# Side-chain substitutions in a minibinder against an MBL fold metallo-hydrolase

The binder covers a largely hydrophobic, mostly helical patch on an MBL fold metallo-hydrolase from unclassified Spirochaetota. All structures and binding effects described here come from computation, and none has been measured in a laboratory.

Target sequence: MTVRAGGVTNSYLLPCTGGYLLIDTGYDKDYDAFILESGTKGVGIADIRFLLLTHHHDDHSGFAARLLRESGATLIVHEKAFPFLSEGKPEMRMKPLNRCTLAAFTVFAALFKNDKTHGFPPVEANTRMRIIRGDDAEFLKGIGVEGMILSTPGHTDDSISVLLANGNAFVGDLAMDMLGICGCAHRPIYANDYGQVYQGWKRLSGRGAKKIFPSHGDPFDAASLLETMKEKPLDSEAPGGF

Starting binder sequence: LLLDDDDDDEEDEVIIEVAKELIKPYVEELSDDDDDVDYDVDDEVTDGSIIIIFKINYKGKEVIYIFDLFPHEQ

Modelled complex:
Amino acid sequence: MTVRAGGVTNSYLLPCTGGYLLIDTGYDKDYDAFILESGTKGVGIADIRFLLLTHHHDDHSGFAARLLRESGATLIVHEKAFPFLSEGKPEMRMKPLNRCTLAAFTVFAALFKNDKTHGFPPVEANTRMRIIRGDDAEFLKGIGVEGMILSTPGHTDDSISVLLANGNAFVGDLAMDMLGICGCAHRPIYANDYGQVYQGWKRLSGRGAKKIFPSHGDPFDAASLLETMKEKPLDSEAPGGF
Amino acid sequence: LLLDDDDDDEEDEVIIEVAKELIKPYVEELSDDDDDVDYDVDDEVTDGSIIIIFKINYKGKEVIYIFDLFPHEQ
Repeated sequence: MTVRAGGVTNSYLLPCTGGYLLIDTGYDKDYDAFILESGTKGVGIADIRFLLLTHHHDDHSGFAARLLRESGATLIVHEKAFPFLSEGKPEMRMKPLNRCTLAAFTVFAALFKNDKTHGFPPVEANTRMRIIRGDDAEFLKGIGVEGMILSTPGHTDDSISVLLANGNAFVGDLAMDMLGICGCAHRPIYANDYGQVYQGWKRLSGRGAKKIFPSHGDPFDAASLLETMKEKPLDSEAPGGF
Repeated sequence: LLLDDDDDDEEDEVIIEVAKELIKPYVEELSDDDDDVDYDVDDEVTDGSIIIIFKINYKGKEVIYIFDLFPHEQ
């Protein structure tokens, strides 16, 4: 079940023991719209038992603190997300994919007057947490979700994905469905390390991912990731070609 | 590997198209008070940037919006 709350970030509700697992939130300002839209789908705040954040960025964690307080949900995050969530401040060291995505970002900044710090309300110290340190094949099964958590760095160091047994993969910003005209071909428009992004794509495909559920844009076939890696190989670090 | 002026021109054309398409909906929203917004769009490739220019006739007044796409590359 997908909730966009009128924003740019997809949140996903998965049935689990005792209610729902929520994957990602949105910007802080999107909370009231999220509550309204999820309510029209028959999901109340008390039905949300777990919140998984794919990574710490403000458009994914923006209303996490408020949601956790009001729902009492357990937070699931990678250990590397914790310092940023505790302070409410993201790491701002990403690079754009290309000049086209850089230009698009400049336009977005000019049009939206966004807070340039990208700050968000911190997650409170008394929050119940499940800290992920690598791949975790057992936790989701223990809460009635047939799947596993994969550590998939590249967009950020703290990025994780959910891979269900049916092949549905919830990947946060490891892959995107936006700015295709810029030649993105499902690559994130910004990332720390595109080599690691491709490694995460290979790991998802090798573990049976069939359909990719991104945080931005619409779902798409996992085969497209393999096509992108073939058609848009990364520059070699090895000097063998020159 | 050769750097070709044709390759640079093609990349600039894509960037210009993306920027114009991202901006257009917000210009068109100015019509909330009126039926239609009349505008012209132009572009200029400079030494180090690309400039997008919207000349908008809104309620009988011309307003000009200028977007410098690479302000930090100078």

The target patch runs from the positively charged Arg99 through Cys100, Ala103, Ala104, Thr106 and Val107 to Ala110, Leu111 and Phe112, with Phe108, Ile181 and Cys182 alongside. The binder has 74 residues, so every higher residue number below belongs to the target.

The starting binder lays Val14, Ile15, Val18, Leu22, Ile23 and Tyr26 of its helix against this surface. Its third strand contributes Phe67 and Leu69, and the following loop adds Phe70. Asp12 and Glu73 form salt bridges with Arg99. Each candidate is built from, and compared with, the incumbent, the best design up to that point.

## p.Glu11Asp, p.Ile15Met and p.Glu73Trp

Predicted binding is greatly reduced, and no reliable complex emerges. In the incumbent, helix residue Glu11 grazes Arg99, Ile15 rests on Arg99 and Cys100, and loop residue Glu73 pairs with the arginine. Tryptophan cannot form that salt bridge, and methionine is more flexible than isoleucine, so either may contribute.

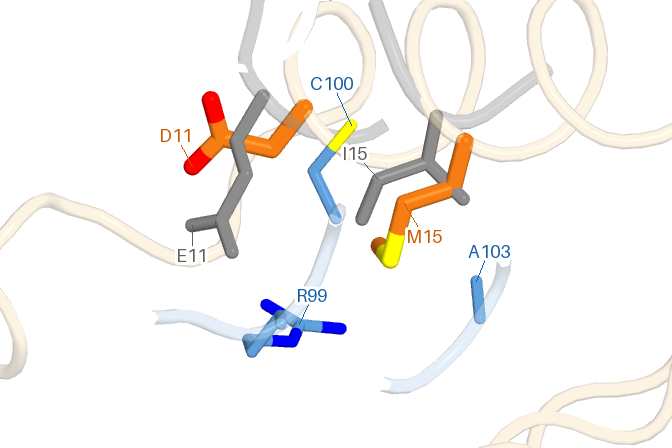
Binder substitutions p.Ile15Met and p.Glu11Asp near Arg99, Cys100 and Ala103, with old side chains gray, new ones orange and target residues blue. Only one of the repeated predictions is pictured each time, with dashes for its possible hydrogen bonds; the discussion ignores those that don't recur across predictions.

## p.Val18Ser, p.Leu22Met, p.Tyr26Glu and p.Leu69Ala

This candidate ranks far lower and has no dependable pose. All four original residues make nonpolar contacts: Val18 with Cys100, Ile181 and Cys182; Leu22 with Ala104, Val107 and Phe108; Tyr26 with Leu111; and Leu69 with Ala103. Serine and glutamate probably suit these greasy surroundings poorly, while alanine offers less surface to bury.

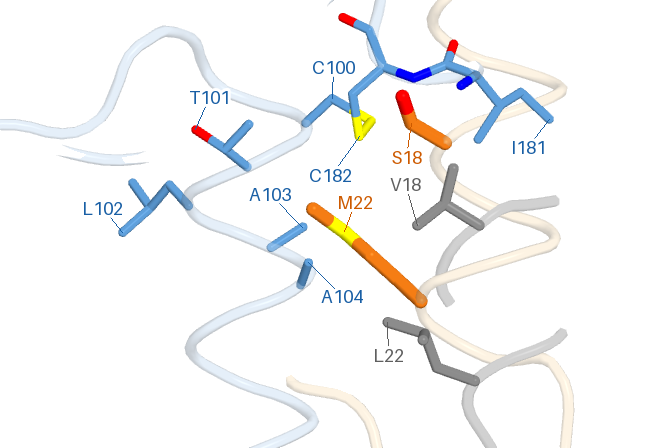
Binder p.Leu22Met and p.Val18Ser, overlaid on the incumbent's pose near Cys100, Ala104 and Ile181.

## p.Val18Ala, p.Leu22Ile, p.Asp33Gly and p.Phe70Pro

Predicted affinity falls sharply, leaving the binder's position uncertain. Alanine shortens the side chain facing Cys100 and Ile181, and proline replaces the ring lying on Arg99, Leu102 and Ala103 while constraining the loop. Isoleucine keeps position 22 hydrophobic, and Asp33 has no steady target contact to lose. The individual effects cannot be separated.

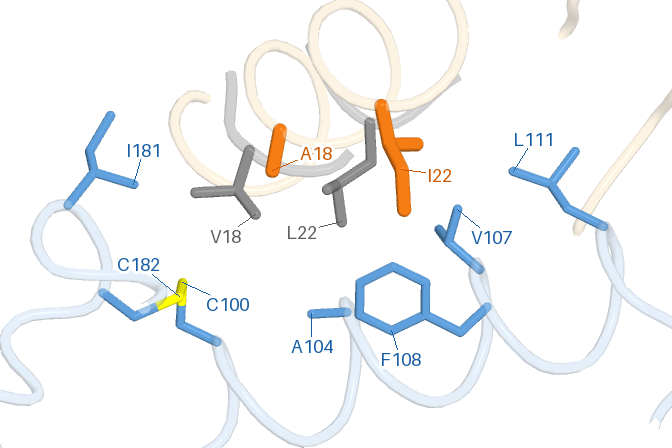
Binder p.Leu22Ile and p.Val18Ala, overlaid on the incumbent's pose near Ala104, Val107, Phe108 and Ile181.

## p.Glu17Val, p.Ile23Tyr, p.Tyr26Gly and p.Leu69His

The predicted effect is strongly negative, with no credible binding arrangement. Glu17 only skims Ile181 in the incumbent, whereas Ile23 sits against Val107. Glycine removes the ring covering Leu111 and may weaken the helix, and histidine brings a polar group to the strand position facing Ala103.

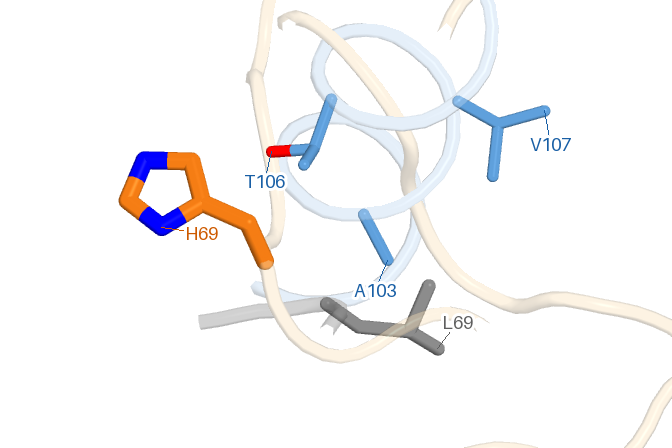
Binder p.Leu69His, overlaid on the incumbent's pose beside Ala103, Thr106 and Val107.

## p.Asp12Ser, p.Val18Gln and p.Phe67Lys

These substitutions are expected to reduce affinity greatly, and the complex is not reliably modelled. Serine removes the charge that pairs Asp12 with Arg99. Glutamine places an amide where Val18 meets Cys100 and Ile181, and lysine places a charge where Phe67 meets Ala110 and Leu111. Burying such groups without partners is usually costly.

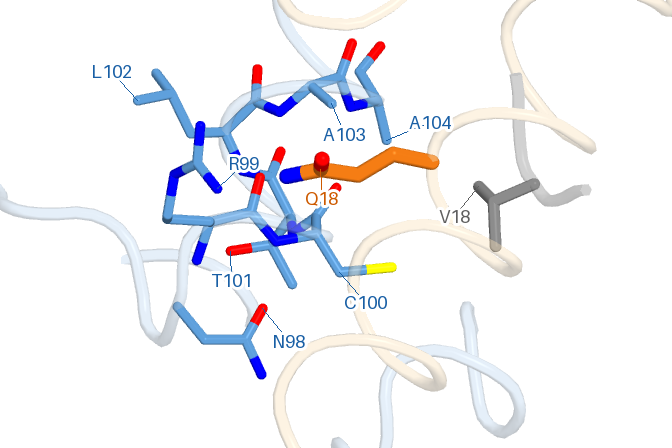
Binder p.Val18Gln, overlaid on the incumbent's pose near Arg99, Cys100 and Ala104.

## p.Ala19Arg, p.Phe67Ser, p.Asp68Leu and p.Phe70Arg

The candidate ranks much lower, without a trustworthy pose. Ala19 and Asp68 originally make only marginal contact, with Val107 and Thr106 respectively. Arginine at 19 may crowd the interface, and at 70 it may repel Arg99. Serine also gives up the aromatic surface that Phe67 presents to Ala110 and Leu111.

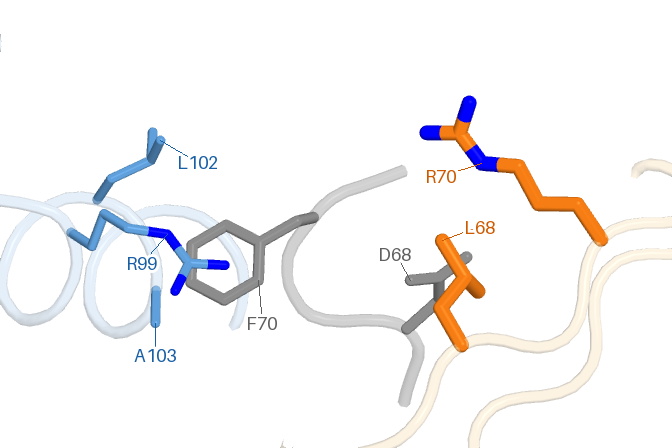
Binder p.Phe70Arg and p.Asp68Leu, overlaid on the incumbent's pose near Arg99, Leu102 and Ala103.

## p.Val14Ala, p.Ile15Val, p.Val18Ala and p.Glu73Pro

Predicted binding is much reduced, and no placement is convincing. The helix substitutions all shrink side chains that together cover Arg99, Cys100, Ile181 and Cys182, plausibly loosening the fit. Proline also removes the acidic group with which Glu73 engages Arg99.

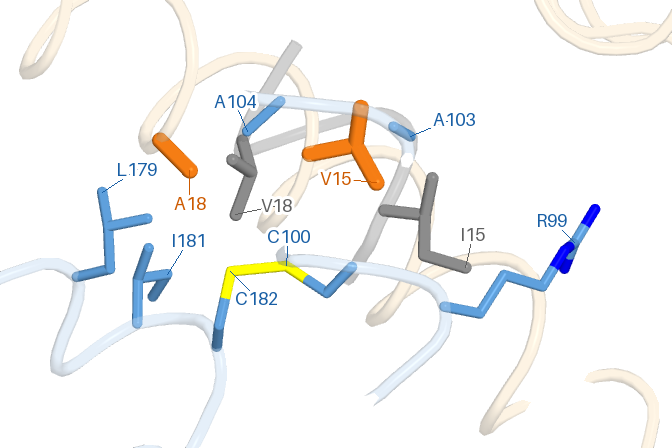
Binder p.Val18Ala and p.Ile15Val near Arg99, Cys100, Ile181 and Cys182.

## p.Glu17Leu, p.Val18Leu, p.Tyr26Glu and p.Phe70Ile

Predicted affinity drops steeply, and the pose is unresolved. The leucines add hydrophobic surface near Ile181, although the space occupied by Val18 may not admit a longer side chain. Glutamate puts a charge where Tyr26 covers Leu111, and isoleucine replaces the ring over Arg99 and Leu102.

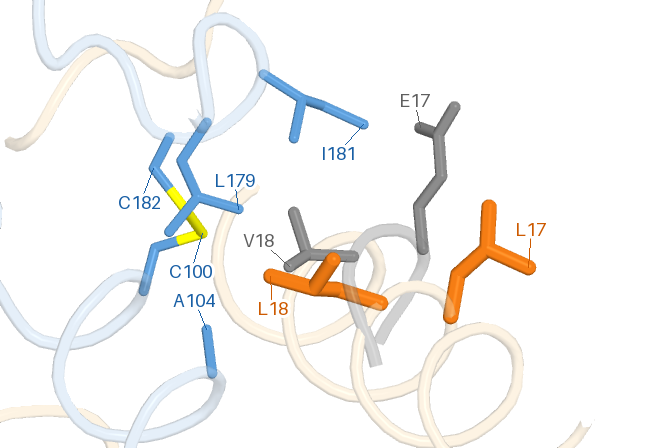
Binder p.Val18Leu and p.Glu17Leu near Cys100, Ile181 and Cys182.

## p.Asp12Gln, p.Val14Trp, p.Val18Ile and p.Tyr26Trp

The predicted effect is large and negative, with no dependable complex. Glutamine neutralizes a salt-bridge partner of Arg99. The other substitutions enlarge helix residues that already reach the target, Val14 and Val18 at Ile181 and Tyr26 at Leu111, so crowding is a possible cause.

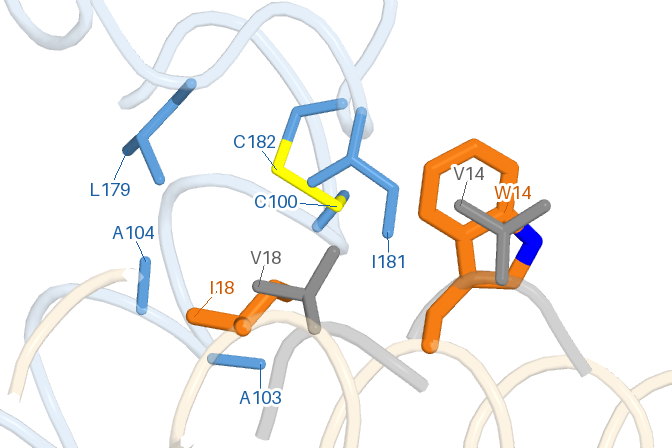
Binder p.Val18Ile and p.Val14Trp near Cys100, Leu179 and Ile181.

## p.Leu22Ile, p.Pro25Ala and p.Leu69Phe

Predicted binding is greatly improved, and this candidate becomes the incumbent. Ile22 keeps the leucine's contacts with Ala104, Val107 and Phe108 and also reaches Phe112. Ala25 brushes Phe112, where proline had no steady contact, and may make the helix more regular. On the strand, Phe69 spreads over Ala103, Thr106 and Val107, though the earlier backbone hydrogen bond to Thr106 is gone.

Elsewhere, Glu11 gains packing and a salt bridge with Arg99, and Val18 trades Cys182 for Ala104. Ile23 loosens from Val107 and Phe70 leaves Ala103. Broader nonpolar coverage may explain the gain, but no substitution is isolated. Since p.Leu22Ile also appears in a much weaker candidate, its company evidently matters.

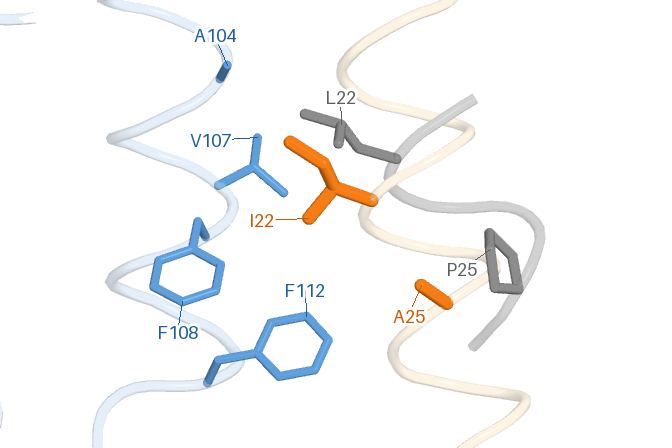
Binder p.Leu22Ile and p.Pro25Ala near Ala104, Val107, Phe108 and Phe112.

## p.Leu3Met, p.Ile23Arg, p.Tyr26Met and p.Phe70Glu

Against the new incumbent, this candidate ranks far lower and lacks a reliable pose. Loop residue Leu3 has no steady target contact. Arginine introduces charge where Ile23 skims Val107 and Leu111, and methionine removes the ring now covering Leu111 and Phe112. Glutamate at 70 could attract Arg99 but is a poor match for Leu102.

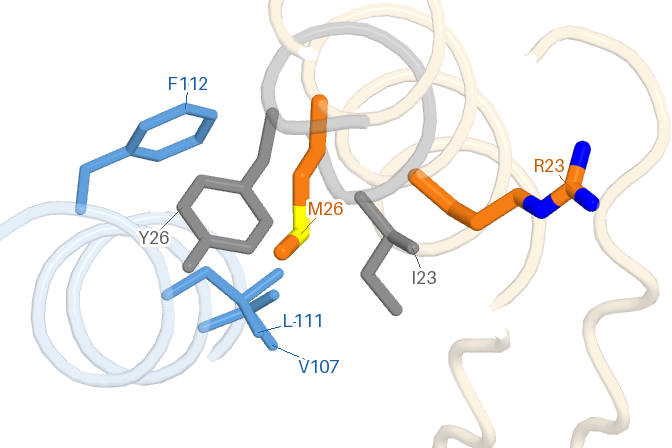
Binder p.Tyr26Met and p.Ile23Arg beside Val107, Leu111 and Phe112.

## p.Ile15Trp, p.Tyr26Glu, p.Phe69Lys and p.Phe70His

This set is expected to reduce affinity substantially, and no clear binding mode remains. Charged side chains replace the rings of Tyr26, over Leu111 and Phe112, and Phe69, over Ala103, Thr106 and Val107. Tryptophan may also be too bulky against Arg99 and Cys100, while histidine makes the contact with Leu102 more polar.

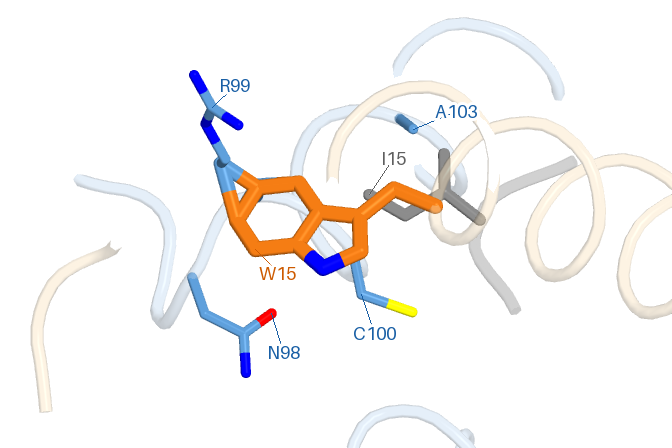
Binder p.Ile15Trp near Arg99, Cys100 and Ala103.

## p.Asp12Asn, p.Glu29Lys, p.Phe70Leu and p.His72Pro

Predicted affinity rises, and all four substitutions are carried forward into a new incumbent. Asn12 replaces the salt bridge to Arg99 with a hydrogen bond. Leu70 gives up the phenylalanine's packing on Arg99 and Leu102, but its backbone hydrogen-bonds to Arg99, as does that of Phe69. Pro72 rests against the arginine, where histidine made no steady contact.

At the far end of the patch, Lys29 grazes Phe112 much as glutamate did. The gain may therefore come from a loop better arranged around Arg99, perhaps stiffened by proline, although the credit cannot be divided.

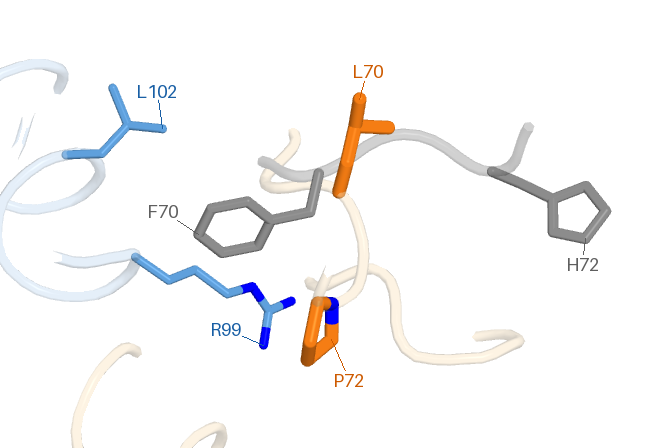
Binder p.Phe70Leu and p.His72Pro beside Arg99 and Leu102.

## p.Glu11Ala, p.Val14Trp, p.Lys29His and p.Tyr65Phe

The predicted effect is strongly negative. Ala11 loses the glutamate's packing and salt bridge with Arg99, and Phe69 slips off Val107. Trp14 still meets Ile181, strand residue Phe65 still meets Leu111, and His29 gains firmer contact with Phe112. The bulky tryptophan may shift the binder, but the contacts do not establish a cause.

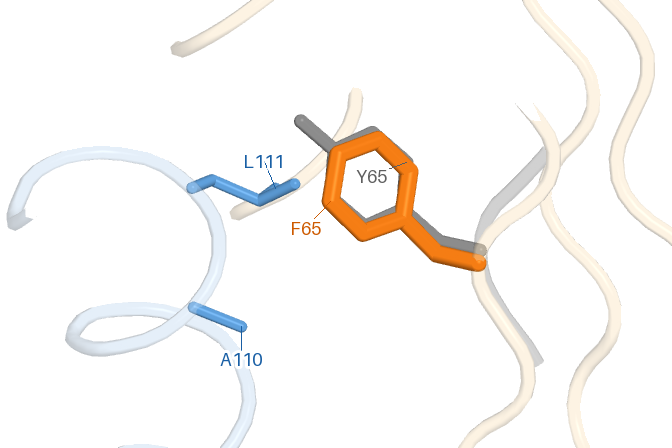
Binder p.Tyr65Phe beside Ala110 and Leu111.

## p.Glu17Leu, p.Ala25Pro, p.Phe54His and p.Phe69Met

Predicted binding is severely reduced, with no credible pose. Leucine replaces Glu17, which now lies against Ile181, and proline returns to the helix near Phe112, where it may distort the backbone. Histidine makes the second strand's contact with Leu111 more polar, and methionine removes the flat ring spanning Ala103, Thr106 and Val107.

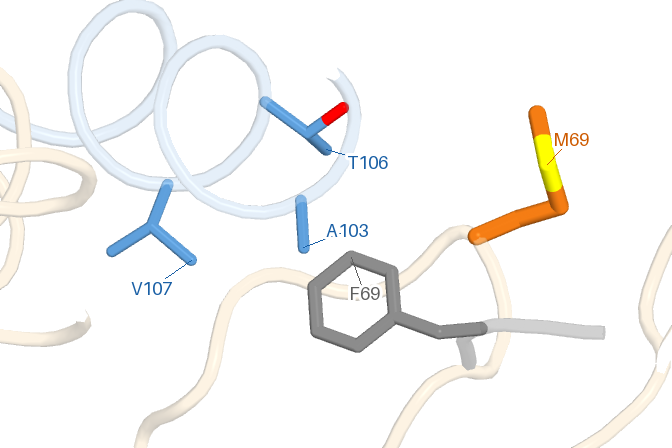
Binder p.Phe69Met, overlaid on the incumbent's pose beside Ala103, Thr106 and Val107.

## p.Val14Arg, p.Ile15Phe, p.Lys29Glu and p.Ser49Glu

This candidate ranks well below the incumbent. Arg14 still reaches Ile181, while Phe15 keeps Arg99 but exchanges Cys100 for Ala103. Glu29 remains marginal at Phe112, and Glu49, on the second strand, loses the serine's light contact with Arg99. The Asn12 hydrogen bond and the Phe69 contact with Val107 both disappear, suggesting that the larger helix residues disturb the fit.

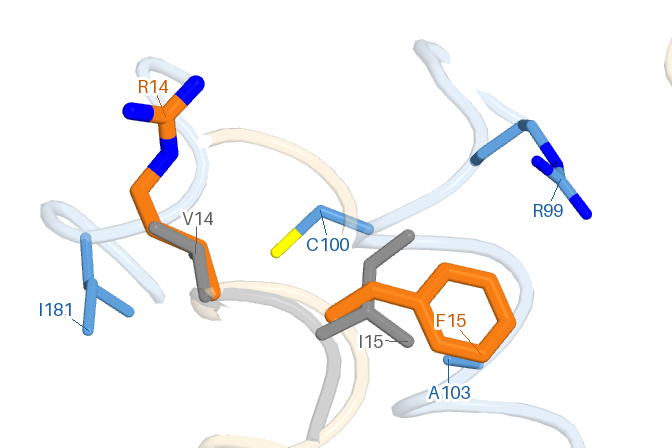
Binder p.Ile15Phe and p.Val14Arg near Arg99, Cys100, Ala103 and Ile181.

## p.Glu11Asp, p.Thr46Ile and p.Ile50Val

Predicted binding is essentially unchanged, and the incumbent is retained. The shorter Asp11 only grazes Arg99, losing the salt bridge. Of the strand residues, Ile46 stays clear of the target and Val50 remains marginal at Arg99. Gly48 loses its backbone hydrogen bond to Arg99, while Val18 gains contact with Ile181. The Glu11 salt bridge thus appears dispensable here, so its loss alone may not explain the drop in the p.Glu11Ala candidate.

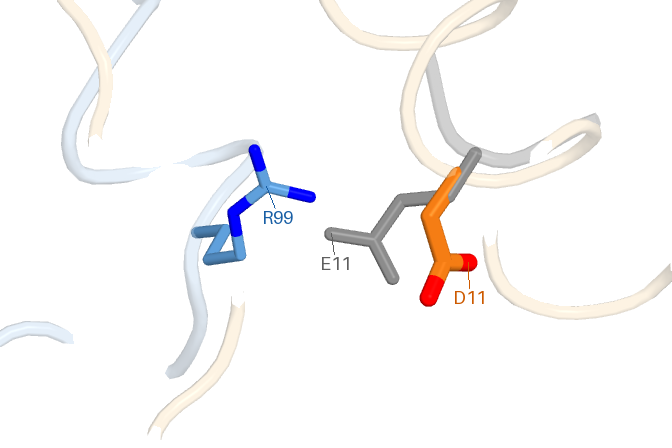
Binder p.Glu11Asp beside Arg99.

## p.Ile15Phe, p.Phe67Tyr, p.Leu70Ile and p.Pro71Phe

Predicted affinity falls heavily, and the binder has no dependable placement. Phenylalanine enlarges the residue against Arg99 and Cys100, and tyrosine adds a hydroxyl where Phe67 meets Val107 and Ala110. Changing Leu70 and Pro71, which itself only skims Arg99, may reshape the loop backbone that hydrogen-bonds to the arginine.

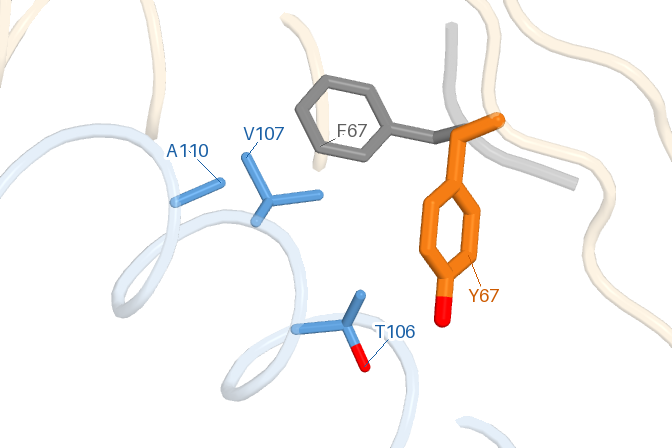
Binder p.Phe67Tyr, overlaid on the incumbent's pose near Thr106, Val107 and Ala110.

## The final design and what the target favors

The best design carries p.Asp12Asn, p.Leu22Ile, p.Pro25Ala, p.Glu29Lys, p.Leu69Phe, p.Phe70Leu and p.His72Pro. It ranks far higher than the starting binder, and its interface is predicted with confidence.

Final binder sequence: LLLDDDDDDEENEVIIEVAKEIIKAYVEKLSDDDDDVDYDVDDEVTDGSIIIIFKINYKGKEVIYIFDFLPPEQ

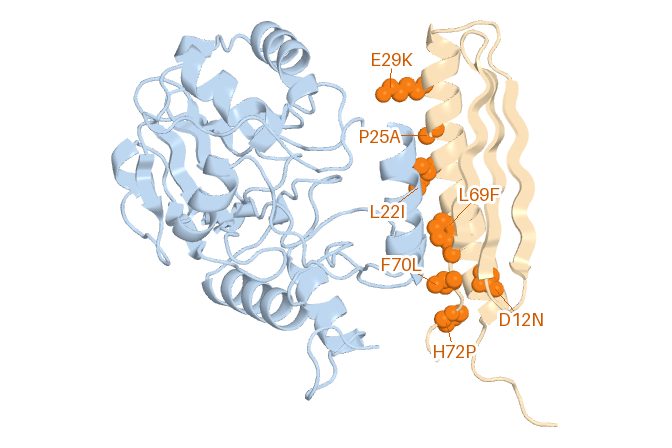
The final complex, with the target pale blue, the binder pale orange and side chains that differ from the start shown as orange spheres.

The predictions favor compact aliphatic side chains along the binder helix: Val14 on Ile181, Ile15 on Arg99 and Cys100, Val18 on Ala104, and Ile22 across Ala104, Val107, Phe108 and Phe112, with alanine at 25. Aromatic rings cover the rest of the hydrophobic patch: Tyr26 on Leu111 and Phe112, Phe54 and Tyr65 on Leu111, Phe67 on Val107 and Ala110, and Phe69 on Ala103, Thr106 and Val107.

Around the target's Arg99, the predictions favor hydrogen bonds from Asn12 and the backbones of Gly48, Phe69 and Leu70, together with packing from Pro72. Glu11 adds a salt bridge, but charge pairing at positions 11 and 12 does not appear essential.

They disfavor combinations that resize positions 14, 15 or 18, remove the ring at 26, or put charged or polar side chains at 18, 67 or 69. Because every candidate changes several residues, these preferences are inferences from groups of substitutions.